Mutating a nanobody against a Photobacterium DUF2799 protein

The target was a DUF2799 domain-containing protein from Photobacterium: MKKWILSVVVGLVLSGCALQPDLAFKSDDEWKEYGYEVALAGMIKDSEQNLKGRDTLQSLQSASYQAYSDGYELGRKEYCSQNAVMLGVKNEPYRGICDKLDWTFRQDYINGRTSRAGRGF

The binder was a nanobody (VHH) with this starting sequence: EVQLLESGGGEVQPGGSLRLSCAASGFTLSLRSISWYRQAPGKQREWVSHISMNGNTDYAESVKGRFTISRDNAKNTLYLQMSSLRAEDTAVYYCARRRLLGGGLIYVWGQGTLVTVKP

Co-folded model of the target and the binder:
């Protein structure tokens, strides 16, 4: 029991090393910029509930989430304007955030991912 | 990849003016918030001014009315226009950008530019 509990805790901590960091933003402008950075990194848009759970200053209100969402959509537009074939060639992850904006993006990404293997490079 | 390079520091008489520049590379300055900090000899680094993603500005009380932060999107460059300079403004001035994905506690710093206000 003790050794199993210790192993589970260590395993959960190691699996949790990818835990999202706490957020300490004071203004709607900071929330907007955070949303922009999240999307520009190709990450999926956070729910309001997820952000509230990470918000150590308890500054997130409906207006703050709207600012986050507005910033996210700016970053998504910019992210989805990149060369999706090159994103695939570089083996960078694609989490699907462009699928509804540009239906060709995923196919171009897949073509990039397969170009090295399919051509013997 | 992300770099900030300050310039424009120098010696000036009390009451004089200087304009500091911070050239950004590796990111688009107009879509980021960015700040000026300064460090006087023997003191901790202190915040001076901030410009937000939306262009909203803010200033430390000690510099309000004397310093103006701005940016030139075409040159990807941040500015600090300093006027009515005082001896206590003598410091190394840094521009800094927060990495918000890390929770906002980590900064990217420039190398700094020295401003000396002669007694």

The site was a largely helical, acidic surface. Target Asp29, Glu30, Glu33 and Glu37 offered carboxylates to the binder's three CDR loops, while Phe25, Tyr34, Tyr36, Val38 and Met43 provided aromatic and hydrophobic surface. Numbering is sequential along each chain and follows no antibody scheme.

All structures and binding outcomes here were predicted by computer, and none was measured. Each step mutated the reference, meaning the best design so far, which was initially the starting sequence.

In the presence of G103A, predicted binding appeared diminished, and the glycine stayed. Gly103 in CDR3 had grazed target Pro21 and Asp22, whereas alanine grazed only Pro21. Nearby, binder Leu101 traded its packing on target Val38 for Tyr34. Glycine permits backbone angles that alanine disfavors, so the added methyl may have strained the loop.

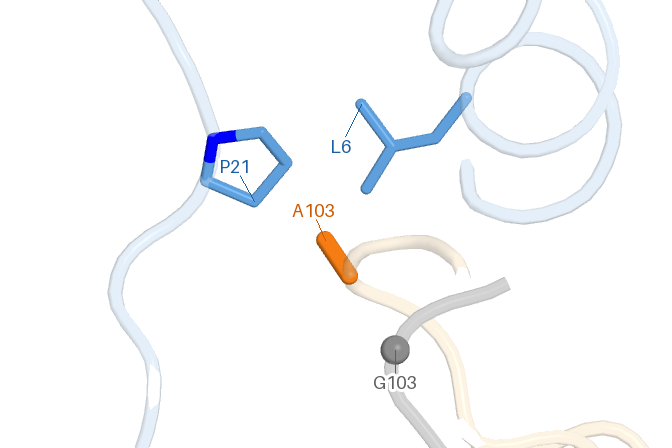
G103A near target Leu6 and Pro21, with the old binder laid onto the new pose, the old side chain gray, the new one orange and target residues blue. The close-ups each come from a single predicted structure, whose polar contacts are dashed; a bond that most other predictions lack is treated as absent in the text.

In the L31H variant, the modelled interaction was strengthened. Leu31 in CDR1 had simply rested against target Tyr36. Histidine kept that packing, reached Leu74 and hydrogen-bonded to Tyr36 and Glu78, suggesting that a polar ring suited this mixed patch. Binder Arg32 also gained a salt bridge to target Glu33, although Arg32, Met53 and Leu100 each lost some packing. This variant became the reference.

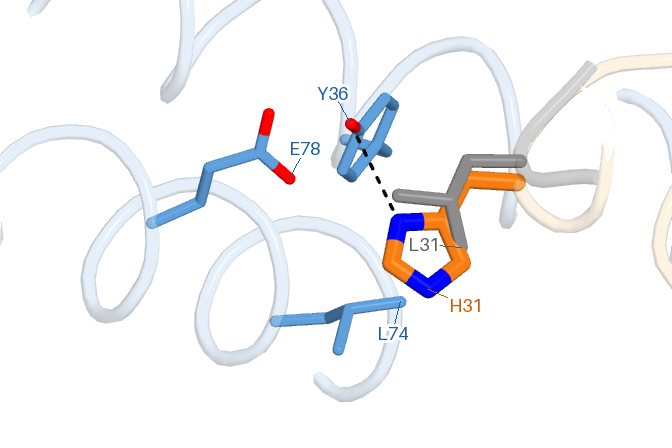
L31H with target Tyr36, Leu74 and Glu78.

For G102S, the predicted call was no difference, and the mutation was not kept. Gly102 in CDR3 had no lasting contact, and serine only brushed target Pro21. Binder Met53 regained packing on target Tyr36 while Leu101 lost its backbone hydrogen bond to target Glu37, changes that may have offset each other.

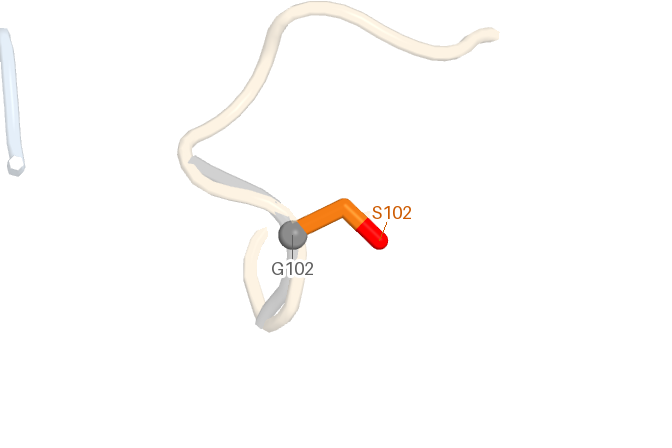
G102S, with no target residue close enough to draw.

Computed binding strength for the R98D variant seemed far lower than for the reference. Arg98 in CDR3 had formed a salt bridge with target Glu30. The variant could not be placed reliably, so its contacts were unknown, but reversing the charge probably turned attraction into repulsion.

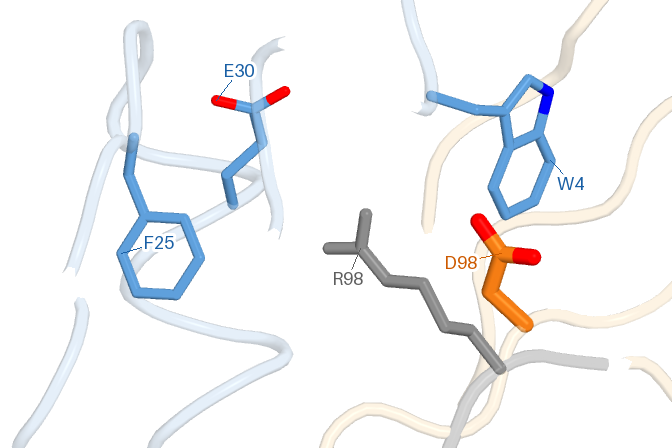
R98D with target Trp4, Phe25 and Glu30.

When L100K was tried, binding dropped sharply, per the model. Leu100 in CDR3 had nestled against target Phe25, Glu33 and Tyr34, with a backbone hydrogen bond to Glu37. Lysine gave no dependable pose. Even on an acidic target, a charged amine may be costly to bury beside aromatic rings.

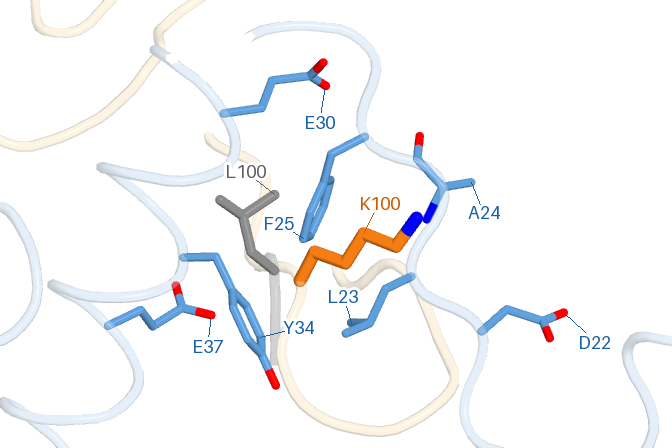
L100K laid onto the earlier pose, with target residues including Phe25, Glu30, Tyr34 and Glu37.

With L101I present, predicted binding appeared greatly diminished. Binder Leu101 had lain against target Tyr34, Glu37, Val38 and Met43 and made a backbone hydrogen bond to Glu37. The variant's placement was uncertain. Isoleucine is similarly hydrophobic but branches closer to the backbone, which may have disturbed the loop's fit.

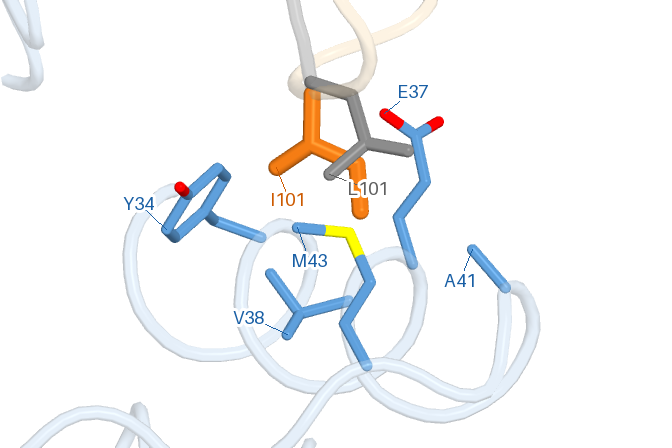
L101I laid onto the earlier pose, with target Tyr34, Glu37, Val38, Ala41 and Met43.

In the L100N variant, the modelled interaction was severely weakened. Of leucine's target partners, asparagine kept only Phe25, and the pose shifted. Binder Arg99 picked up a salt bridge to target Glu37, but Arg32 lost its bridge to Glu33, and Leu101 lost both its Glu37 hydrogen bond and its Met43 packing. A polar amide seemed a poor substitute for leucine's nonpolar surface.

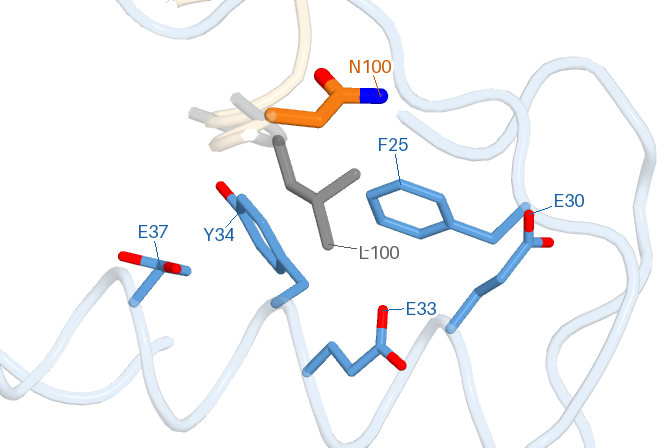
L100N with target Phe25, Glu30, Glu33, Tyr34 and Glu37.

For L101K, the computed call was about even, so the reference stood. Lysine held none of leucine's contacts, and the binder shifted, costing His31 its hydrogen bonds and its packing on target Leu74. In exchange, binder Ser33 and Arg98 made new contacts with target Glu33, and Met53 with Tyr36. A level outcome thus concealed a rearranged interface.

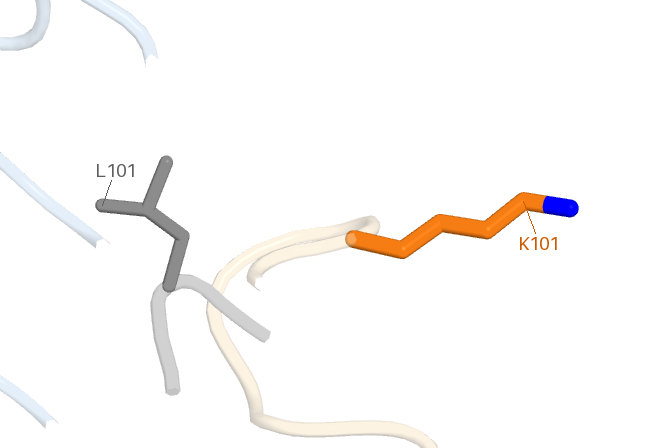
L101K, with the old binder laid onto the new pose and no target residue near enough to draw.

Predicted binding strength for the R32Y variant seemed lower than for the reference. Arg32 in CDR1 had formed salt bridges with target Glu33 and Glu37 while leaning on Tyr36. Tyrosine packed against Tyr36 and Glu37 but offered no charge. The pose shifted, and binder Asn54 and Asn56 lost contacts with target Asp29. A new bridge from binder Arg97 to Glu37 apparently did not compensate.

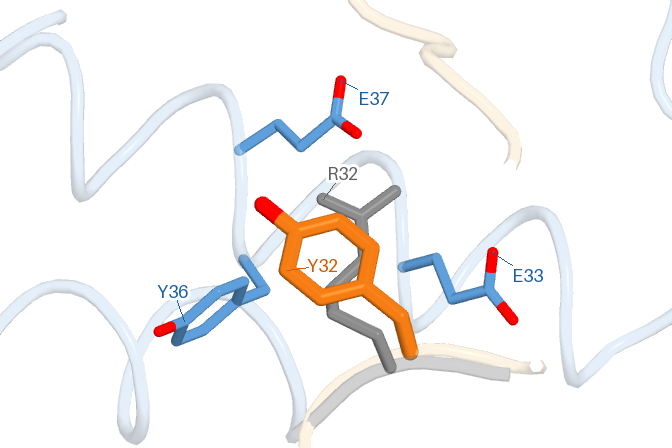
R32Y with target Glu33, Tyr36 and Glu37, the old binder laid onto the new pose.

When R98K was tried, modelled binding fell steeply, and no trustworthy pose emerged. Lysine retained the positive charge, so charge alone did not account for binder Arg98's role. The salt bridge to target Glu30 may have depended on arginine's longer reach and its flat, hydrogen-bonding guanidinium group.

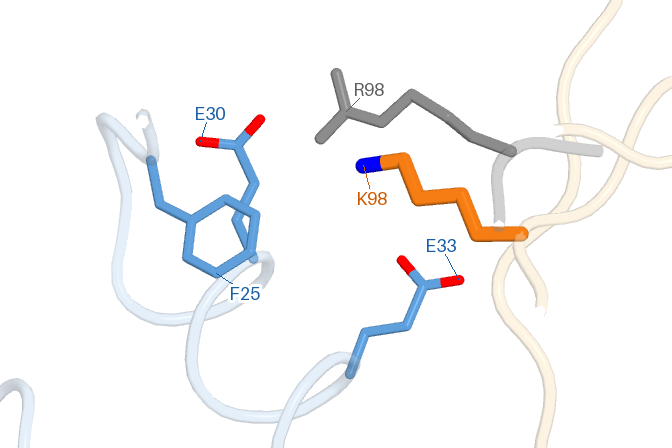
R98K with target Phe25, Glu30 and Glu33.

In the presence of L100D, predicted binding appeared much diminished, and the binder could not be positioned with confidence. Aspartate removed the hydrophobic side chain that had met target Phe25 and Tyr34, and probably brought a repulsive charge close to Glu33 and Glu37.

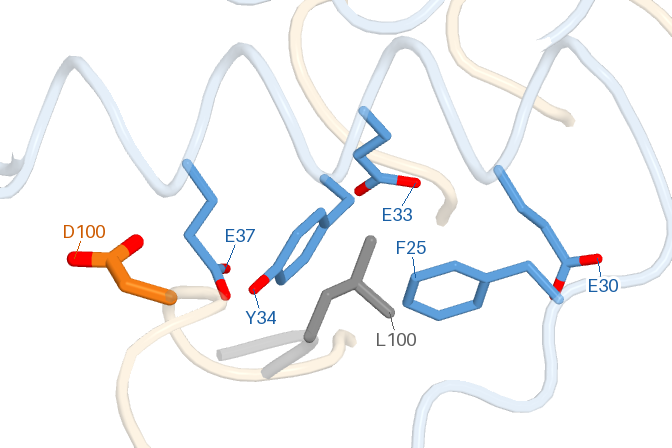
L100D laid onto the earlier pose, with target Phe25, Glu30, Glu33, Tyr34 and Glu37.

In the L101R variant, the computed interaction was greatly weakened. Arginine found no stable partner in place of leucine's hydrophobic patch. As the pose shifted, binder Leu100 exchanged target Phe25 for Val38, His31 left target Leu74, and Arg32 lost its bridge to Glu33. Lysine had abandoned the same patch without a net penalty, so the difference may have lain in how the rest of the interface resettled.

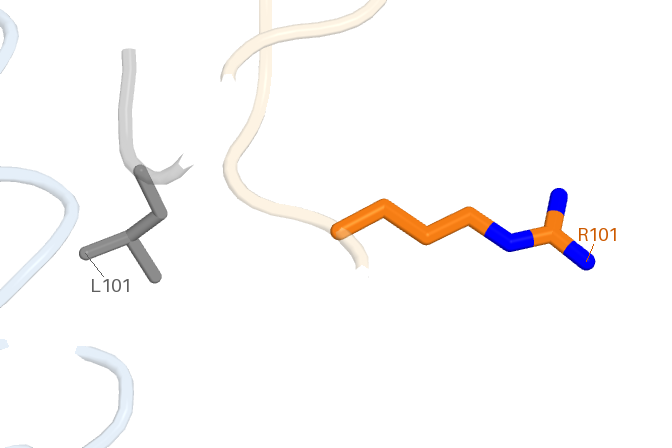
L101R, with the old binder laid onto the new pose and no target residue within drawing range.

For L100E, the predicted call was far worse. Glutamate gave up leucine's contacts and formed a salt bridge with target Arg95 in a different pose altogether. A new salt bridge is little evidence of progress when the original binding arrangement has been lost.

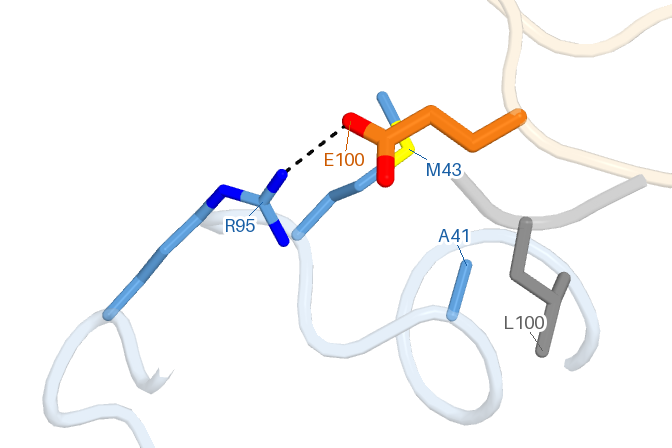
L100E with target Ala41, Met43 and Arg95, the old binder laid onto the new pose.

Modelled binding strength for the Y107D variant seemed higher than for the reference. Neither residue at this CDR3 position touched the target consistently, but binder Arg32 gained packing on target Glu37, and Leu100 on Glu30. The effect may have been indirect, through the loop's conformation. The reference now carried L31H+Y107D.

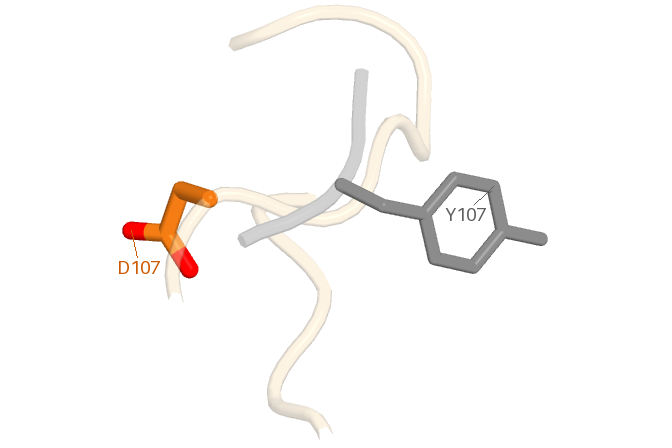
Y107D, with no target residue close enough to draw.

When S30G was tried, binding held steady, per the model. Neither serine nor glycine at this CDR1 position made a persistent target contact, so the hydroxyl seemed dispensable. The reference was unchanged.

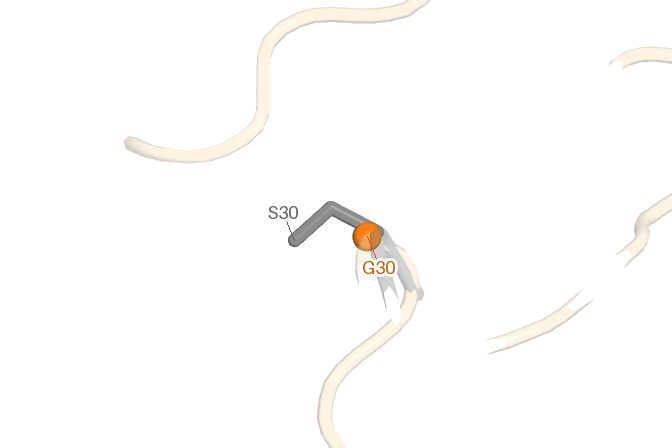
S30G, with no target residue near enough to draw.

With S52N present, predicted binding appeared unaffected. In CDR2, asparagine hydrogen-bonded to and packed against target Asp29 as serine had, although binder Arg32 lost its bridge to target Glu33. Either small polar side chain seemed adequate, and serine stayed.

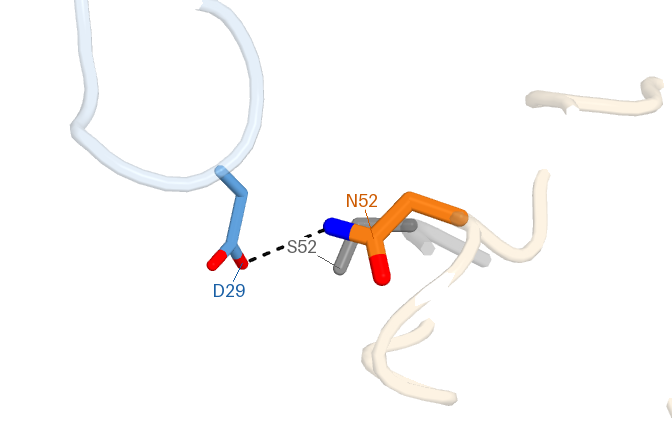
S52N with target Asp29.

In the L101K variant of the L31H+Y107D reference, the modelled interaction was drastically weakened. Leucine had been packing against target Tyr34, Glu37 and Met43, and lysine yielded no reliable pose. The same mutation had been neutral before Y107D, so the earlier compensating shift may no longer have been available.

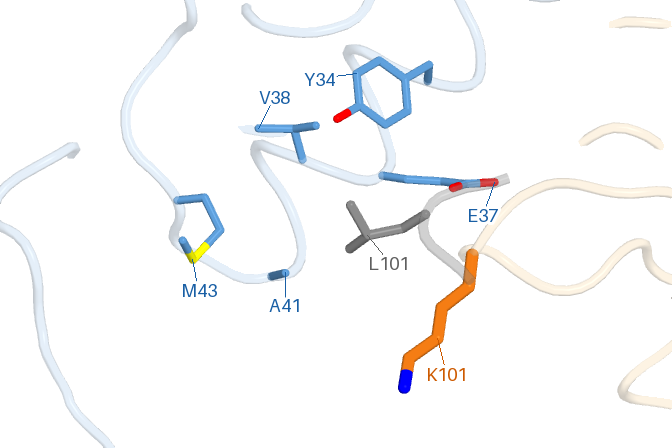
L101K with target Tyr34, Glu37, Val38, Ala41 and Met43.

For G102S on that same reference, the predicted call was better, and the mutation was carried forward. Neither glycine nor serine held a target contact, so the contacts did not explain the gain. Since G102S had earlier made no difference, its value evidently depended on the surrounding sequence.

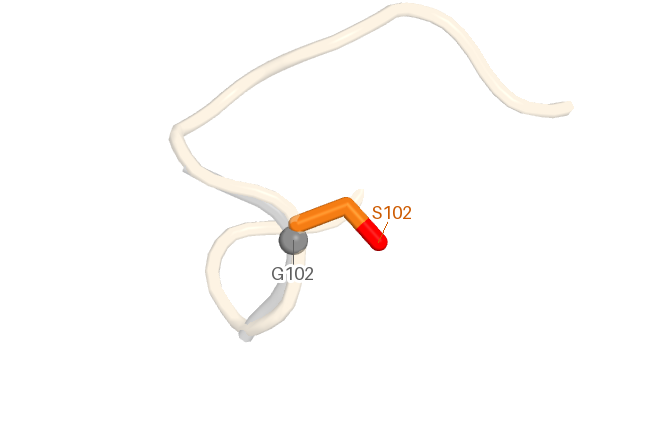
G102S, with no target residue within drawing range.

Computed binding strength for the S33A variant seemed level with the reference, and serine was retained. Ser33 in CDR1 had hydrogen-bonded to target Glu33 through both backbone and side chain. Alanine preserved the backbone bond, suggesting that the hydroxyl added little.

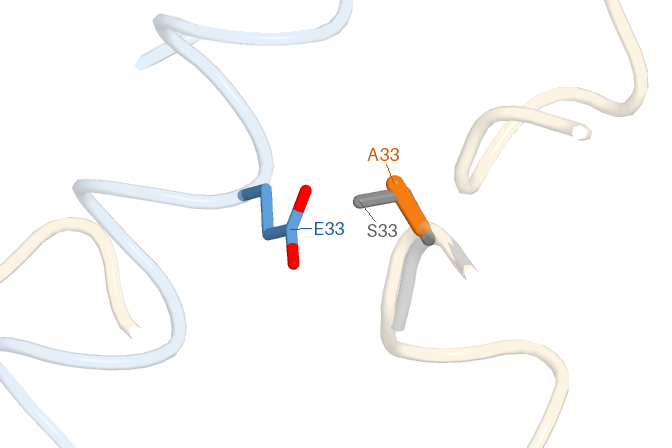
S33A with target Glu33.

The best design overall was L31H+G102S+Y107D, which had a confidently modelled interface and was predicted to bind far better than the start: EVQLLESGGGEVQPGGSLRLSCAASGFTLSHRSISWYRQAPGKQREWVSHISMNGNTDYAESVKGRFTISRDNAKNTLYLQMSSLRAEDTAVYYCARRRLLSGGLIDVWGQGTLVTVKP

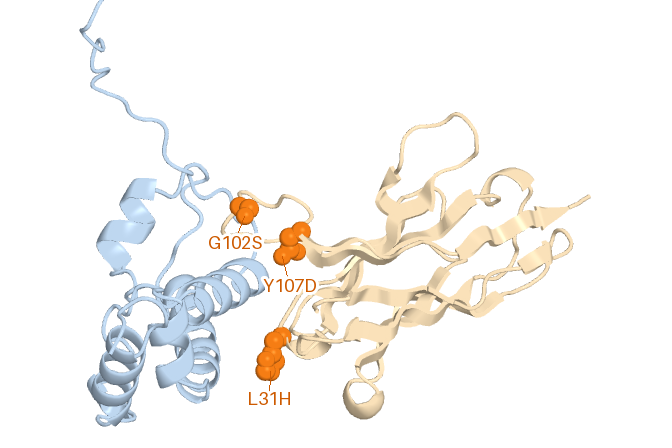
The final complex, with the target pale blue, the binder pale orange and side chains that differ from the start as orange spheres.

Taken together, the predictions favored a binder that met this target's acids with arginines and its nonpolar patches with leucines. Binder Arg32 bridged target Glu33 and Glu37, and Arg98 bridged Glu30 and Glu33. Binder Leu100 covered target Phe25 and Tyr34, Leu101 covered Tyr34, Val38 and Met43, and both made backbone hydrogen bonds to Glu37. In CDR2, the small polar Ser52, Asn54 and Asn56 bonded to target Asp29, while Met53 packed against Lys32 and Glu33.

Histidine was preferred at binder position 31, against target Tyr36 and Leu74, though its hydrogen bonds did not persist in the final model. Ser102 and Asp107 were favored together without steady contacts of their own, and positions 30, 33 and 52 tolerated the small changes tried. The predictions argued against replacing either arginine, even with lysine at 98, against polar or charged residues at 100, against isoleucine or a positive charge at 101 despite lysine's one neutral result, and against alanine in place of Gly103.